User: My target is a flavodoxin family protein from Nocardia, and my binder is a nanobody. Where do they meet?

Target: MLARVVYESMFGNTAAIAQAISEGMGRYATVEILDVATAADAAAAPVDLLVVGAPTHAFGLSRRRTRCDAAGRTTAPVTVDIGVREWLDAAFTVPTGSRAAAFGTKAAAPSWLPGSAARGVAKRLRRLGYRLADDPMDFLVTDVTGPLVDGELQRARAWAERLVSSELARVAHPSETGQ

Starting nanobody: EVQLVESGGGLVQAGDSLRLSCTASGRTSSIIAMAWFRQAPGKEREFVSVILRISGSTDYADSVRGRFSISADSAKNTVYLQMNSLKPEDTAVYYCAVPHIFNFNLRRRRELYEHWGQGTQVTVSS

Folding the sequences together gives this model.
Amino acid sequence: MLARVVYESMFGNTAAIAQAISEGMGRYATVEILDVATAADAAAAPVDLLVVGAPTHAFGLSRRRTRCDAAGRTTAPVTVDIGVREWLDAAFTVPTGSRAAAFGTKAAAPSWLPGSAARGVAKRLRRLGYRLADDPMDFLVTDVTGPLVDGELQRARAWAERLVSSELARVAHPSETGQ
Amino acid sequence: EVQLVESGGGLVQAGDSLRLSCTASGRTSSIIAMAWFRQAPGKEREFVSVILRISGSTDYADSVRGRFSISADSAKNTVYLQMNSLKPEDTAVYYCAVPHIFNFNLRRRRELYEHWGQGTQVTVSS
């Protein structure tokens, strides 16, 4: 089984989650990992499971303006020209039965804020024709720039193990899981 | 795209140390891993070491484990290879490399890496 993890990250938190997801799936699958800028530039062969993740900006997926603002808060190199929003909005529709999953990072507080990049990713993946392997998953950061809330990397590995195990079971017994 | 420039090669005697540097420029935010390979005269390019940018995890070829150490300075987009206890068989052109798409299971494979530096010569005399 071949999986691909595509991520957008400004402060390293979403990249760290993407790496943990790749590790969790890597026990049972061959996993490719790349950032969204690389995904936008490369024609990529089909995979069995596409996993996409992004940081929550304000109330959802980033835009160029919010990425430029984020770049001003770090000395690390960041990409501002493209994010997951633009990448998925420009993508072609996919064959029936294509599988994907969505994740994101968001601030832990205040808990009542409605935004989720994971939900924005999930919506776009469904619009392209993907069937999601699970509900969108949010991973929590303590502040805008991080760090991740304690235990979130382990939670990401565990979530990824469940994703790949469920997908392998579905492929092995399609009449039982394809319903 | 990404440009890689190696430096720090030279002529040394067996038992000496050298430190190689590789500086990345261009679209460096996409770099997930940086690796060193080497090519001795008449041989294929072989894996030496790799560092994962975010986690800091490292891997080494068995022939250099314990003698070579890879490290990174993320602020400078630079990776280093500290080569201690050099032997004549370490004589090679050393190349820095980065992949477009990273795959941990293929981390030692030359074919994973699409961007290469020009190389820096290391010569170890006995």

Reply: The site spans the target's strand from T30 to D35, helical residues including Q19, E23 and T38, and the loop from P77 to T79. Numbering is sequential along each chain, with no antibody scheme. All structures and binding effects here are computed, not measured.

User: Are S30→T and L52→E together harmful or helpful to the complex?

Reply: Very harmful, the prediction says. Binder S30 in CDR1 originally hydrogen-bonds to target D35, while L52 in CDR2 grazes target Q19. The variant cannot be placed reliably, so contacts cannot tell us why. The starting nanobody remains the template, meaning the best design so far.

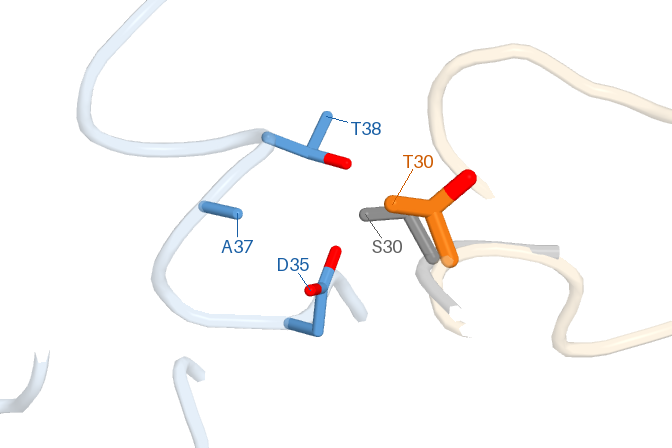
S30→T near target D35, A37 and T38, with the old side chain gray, the new one orange and target residues blue. Throughout, dashed lines are the polar contacts of just the one model drawn; the text counts only contacts that most of the models share.

User: Tell me whether H100→R leaves binding better or worse than the template's.

Reply: Better, as modelled, so it joins the template. In CDR3, histidine rests against target T38, whereas arginine lightly brushes T38, D41 and A42. Its positive charge may suit the acidic D41, although no salt bridge appears between them.

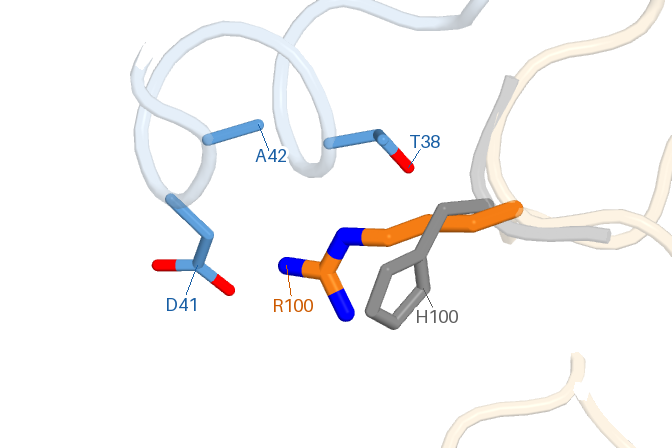
H100→R beside target T38, D41 and A42.

User: How does F102→L alter recognition of the target?

Reply: Predicted recognition worsens, so F102 stays. Both residues pack against target I33 and share a backbone hydrogen bond with it, and binder N105 even gains a bond to the target's A29 backbone. The contacts leave the loss unexplained, though the aromatic ring may fit better.

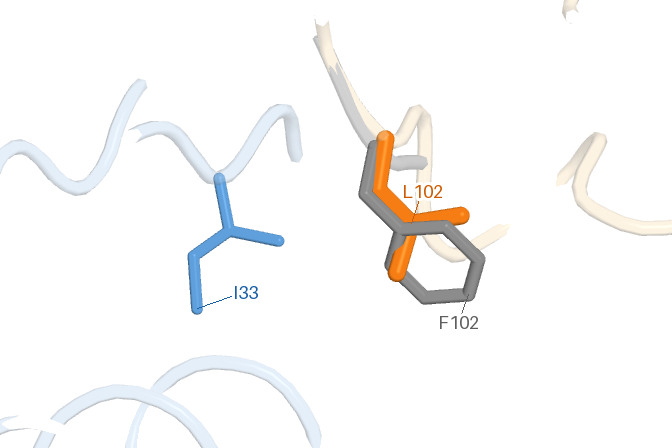
F102→L beside target I33.

User: Would the S55→T variant bind less well than the template?

Reply: No, it is expected to bind about as well. Threonine keeps this CDR2 position's hydrogen bond to target Q19 and adds packing there, without evident benefit. S55 stays.

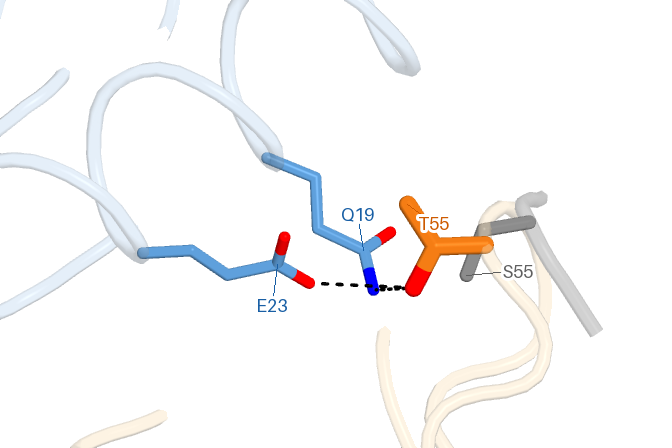
S55→T near target Q19 and E23.

User: My colleague thinks combining R53→T, I54→A and F104→N weakens binding. Is that true?

Reply: No, predicted binding is stronger, and all three enter the template. Binder position 53 trades a glancing contact with target P77 for one with Q19. A54 still lies against target A15 and A16 and adds a backbone hydrogen bond to Q19, while position 104 still skims target V31. Binder I32 also gains contact with Q19, and L52 with target E23. Smaller side chains may let the nanobody settle against the helix, but no single mutation can take credit.

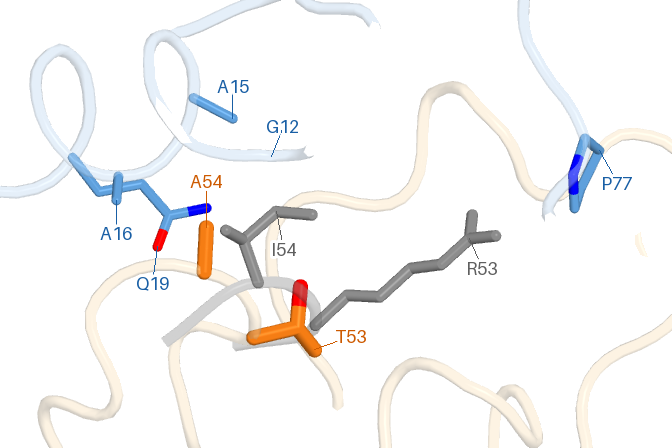
I54→A and R53→T with target A15, A16, Q19 and P77.

User: Is the combination S29→I, S55→D and S57→G harmful or helpful?

Reply: It is predicted to be very harmful, and the nanobody sits differently. Binder S29 touches target P77 and V78 and hydrogen-bonds to T79; isoleucine merely grazes target Y7. Binder S55 and S57 both hydrogen-bond to target E23. Aspartate keeps a backbone bond but brings a probably repulsive negative charge beside E23, and glycine makes no lasting contact. Any of these could contribute, and the template stands.

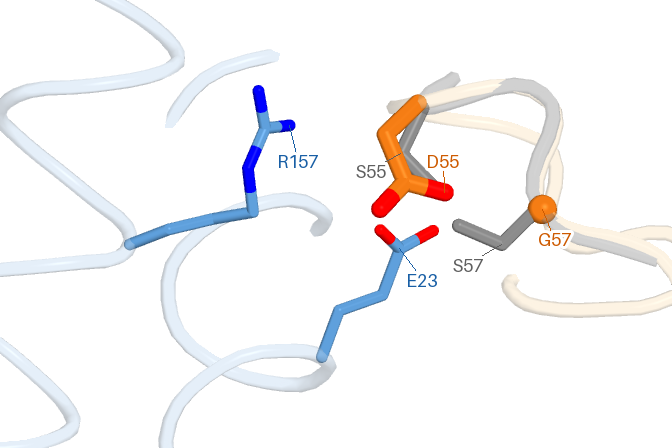
S55→D and S57→G near target E23 and R157, with the old binder overlaid on the new pose.

User: Do S55→D, I101→V and N103→S leave binding better or worse?

Reply: Far worse, by prediction, so none is kept. In the template, S55 bonds to target Q19 and E23, I101 packs against target E32 and L34, and N103 skims the strand. The variant has no dependable placement. Aspartate at 55 is again a suspect, but is not tested alone.

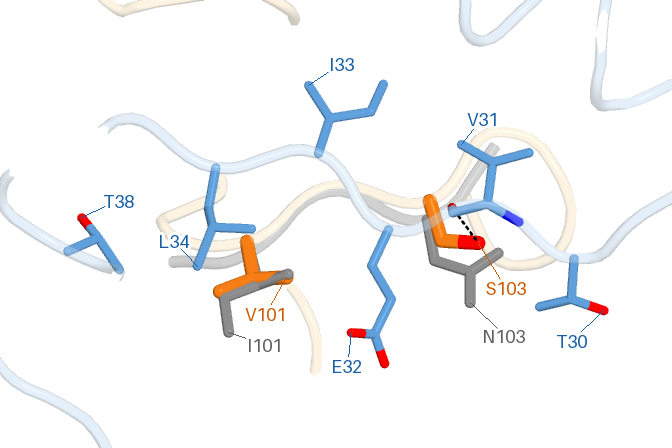
I101→V and N103→S with target T30 to L34 and T38.

User: How do A54→L, S55→T and R100→K alter recognition?

Reply: Computed recognition worsens sharply, and the template is unchanged. Leucine extends its packing to target G12 and Q19, threonine still bonds to Q19 and E23, and lysine meets T38 as arginine does. Binder I32, however, loses target L34. Since S55→T alone is neutral on an earlier template, leucine's bulk or the lysine seems the likelier cause.

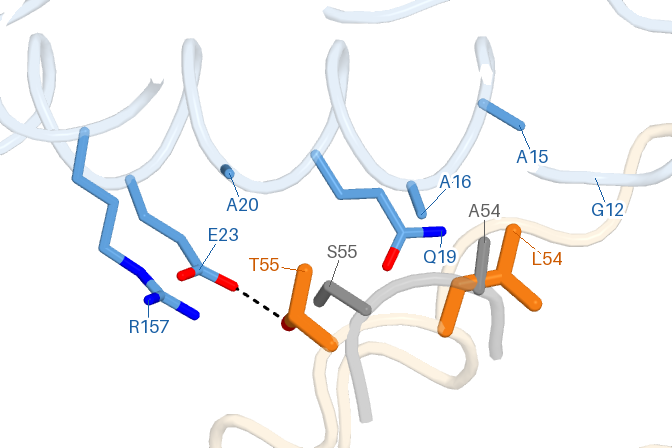
S55→T and A54→L with target G12, A15, A16, Q19 and E23.

User: Would the N105→E variant bind less well?

Reply: No, it is predicted to bind better, and becomes the template. Glutamate still packs against target T30 but gives up asparagine's hydrogen bond to the V31 backbone. Neighbouring binder N104 gains packing with T30 and a bond to the target's A29 backbone, so the benefit may be indirect. Binder S57 switches from bonding with target E23 to packing against it.

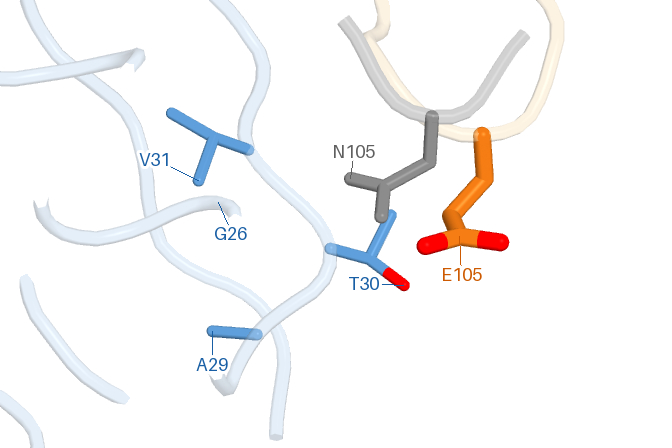
N105→E near target G26, A29, T30 and V31.

User: Is it true, as my colleague thinks, that the S57→N variant binds more poorly?

Reply: Yes, the prediction agrees, so S57 stays. Asparagine replaces packing against target E23 with a hydrogen bond, and binder E105 gains one to target T30. But binder N104 loses contacts with target A29, T30 and V31, which may outweigh those gains.

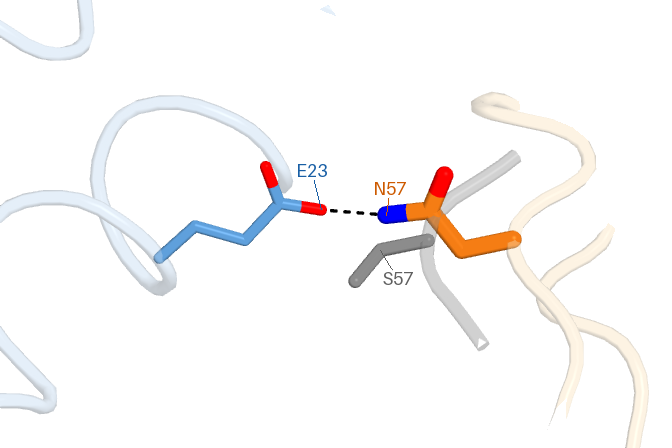
S57→N beside target E23.

User: Are L52→Y, R100→S and N103→W harmful or helpful?

Reply: Very harmful in the modelled complex, so they are dropped. Tyrosine reaches target E23 as well as Q19, and tryptophan turns light strand contacts into packing against target L2 and T30 to E32. Serine, however, lets go of target T38, and binder I32 and I101 both lose target L34. The added bulk may disturb existing packing, though the mutations' effects cannot be separated.

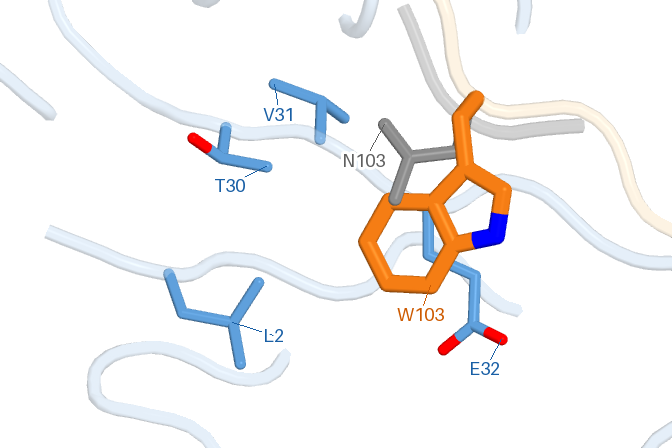
N103→W with target L2, T30, V31 and E32.

User: Tell me whether N104→V with E105→N leaves binding better or worse.

Reply: Better, as computed, and both are kept. Valine loses the bond to target A29 but packs against S22 and V31, preserving the backbone pairing with V31. The restored N105 hydrogen-bonds to the target backbone at G26, A29 and V31. Only V104 distinguishes this variant from the earlier template carrying N105, which points to valine, perhaps because it favors a strand-like backbone.

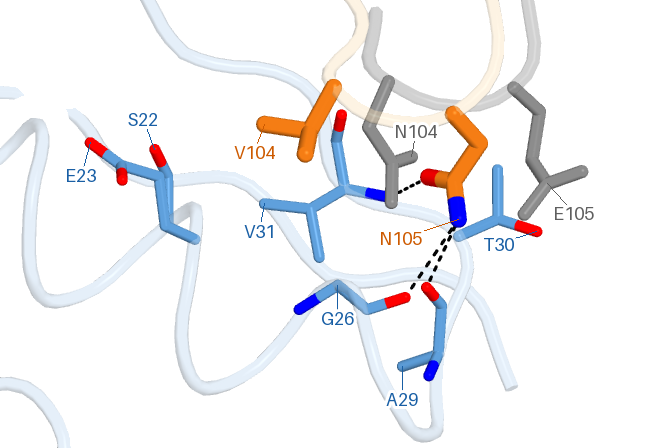
N104→V and E105→N with target S22, G26, A29, T30 and V31.

User: How does A54→N alter recognition?

Reply: Predicted recognition is essentially unchanged. Asparagine retains alanine's contacts with target A15, A16 and Q19, adding packing and another hydrogen bond at Q19 to no clear advantage. A54 stays.

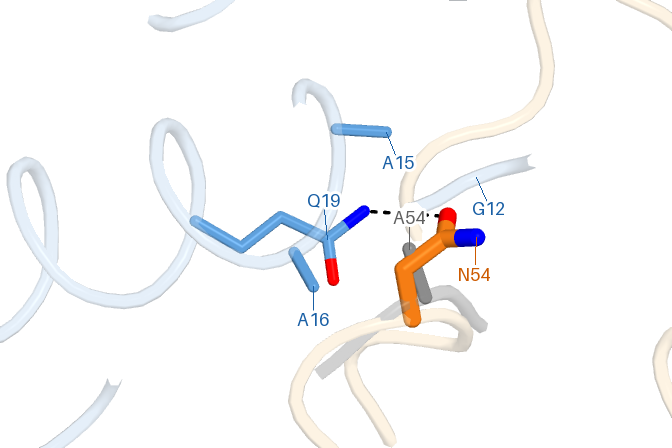
A54→N near target G12, A15, A16 and Q19.

User: Would the I101→L variant bind less well than the template?

Reply: Yes, less well by prediction, so I101 stays. Isoleucine sits against target E32 and L34, whereas leucine meets T30 and E32, with the nanobody repositioned. The two are equal in size, so branching probably matters here.

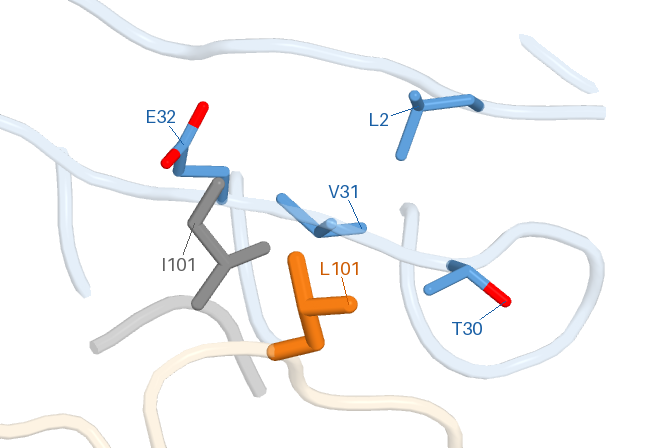
I101→L near target L2, T30, V31 and E32, with the old binder overlaid on the new pose.

User: My colleague expects A54→G to weaken binding. Do you agree?

Reply: No, computed binding is comparable. Glycine loses the packing against target A15 and A16 but keeps the backbone hydrogen bond to Q19, suggesting that alanine's methyl group contributes little. The template keeps A54.

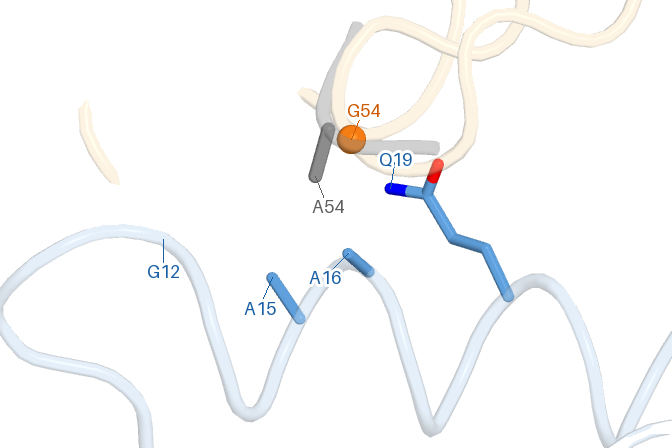
A54→G near target G12, A15, A16 and Q19.

User: Which design is best overall, and what does this target want?

Reply: The best carries R53→T, I54→A, H100→R and F104→V. It is predicted to bind far better than the start, with a confidently modelled interface.

Final nanobody: EVQLVESGGGLVQAGDSLRLSCTASGRTSSIIAMAWFRQAPGKEREFVSVILTASGSTDYADSVRGRFSISADSAKNTVYLQMNSLKPEDTAVYYCAVPRIFNVNLRRRRELYEHWGQGTQVTVSS

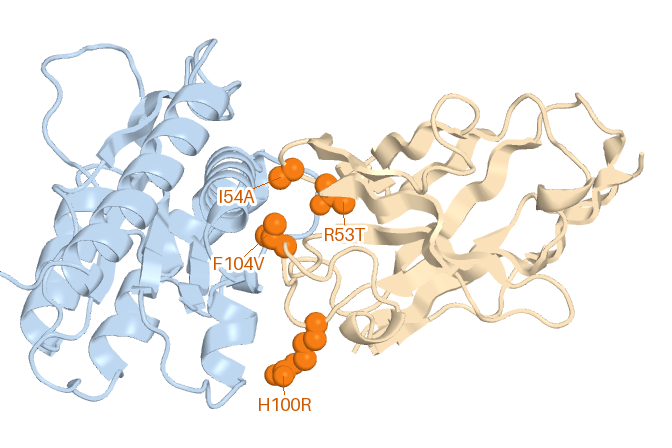
The final complex, with the target pale blue, the binder pale orange and side chains that differ from the start as orange spheres.

The predictions favor a CDR3 that pairs backbone to backbone with the target's strand, through aromatic F102 at target I33 and compact, branched V104 at target V31. Around these, they favor isoleucine at 101 against target E32 and L34 and arginine at 100 by target T38, with N105 bonding to the target backbone.

In CDR2, they favor small hydroxyl side chains at 55 and 57 facing target Q19 and E23, with L52 packing alongside, while position 54 accepts alanine, glycine or asparagine. CDR1 keeps R27 in a salt bridge with target D41, S29 and S30 bonded to target T79 and D35, and hydrophobic I32 against target Y7, I33 and L34.

The predictions disfavor leucine at binder 101 or 102 and asparagine at 57. Combined mutations also suggest avoiding negative charge near target E23 and bulk that costs the packing against target L34. Extra contacts alone do not ensure better predicted binding.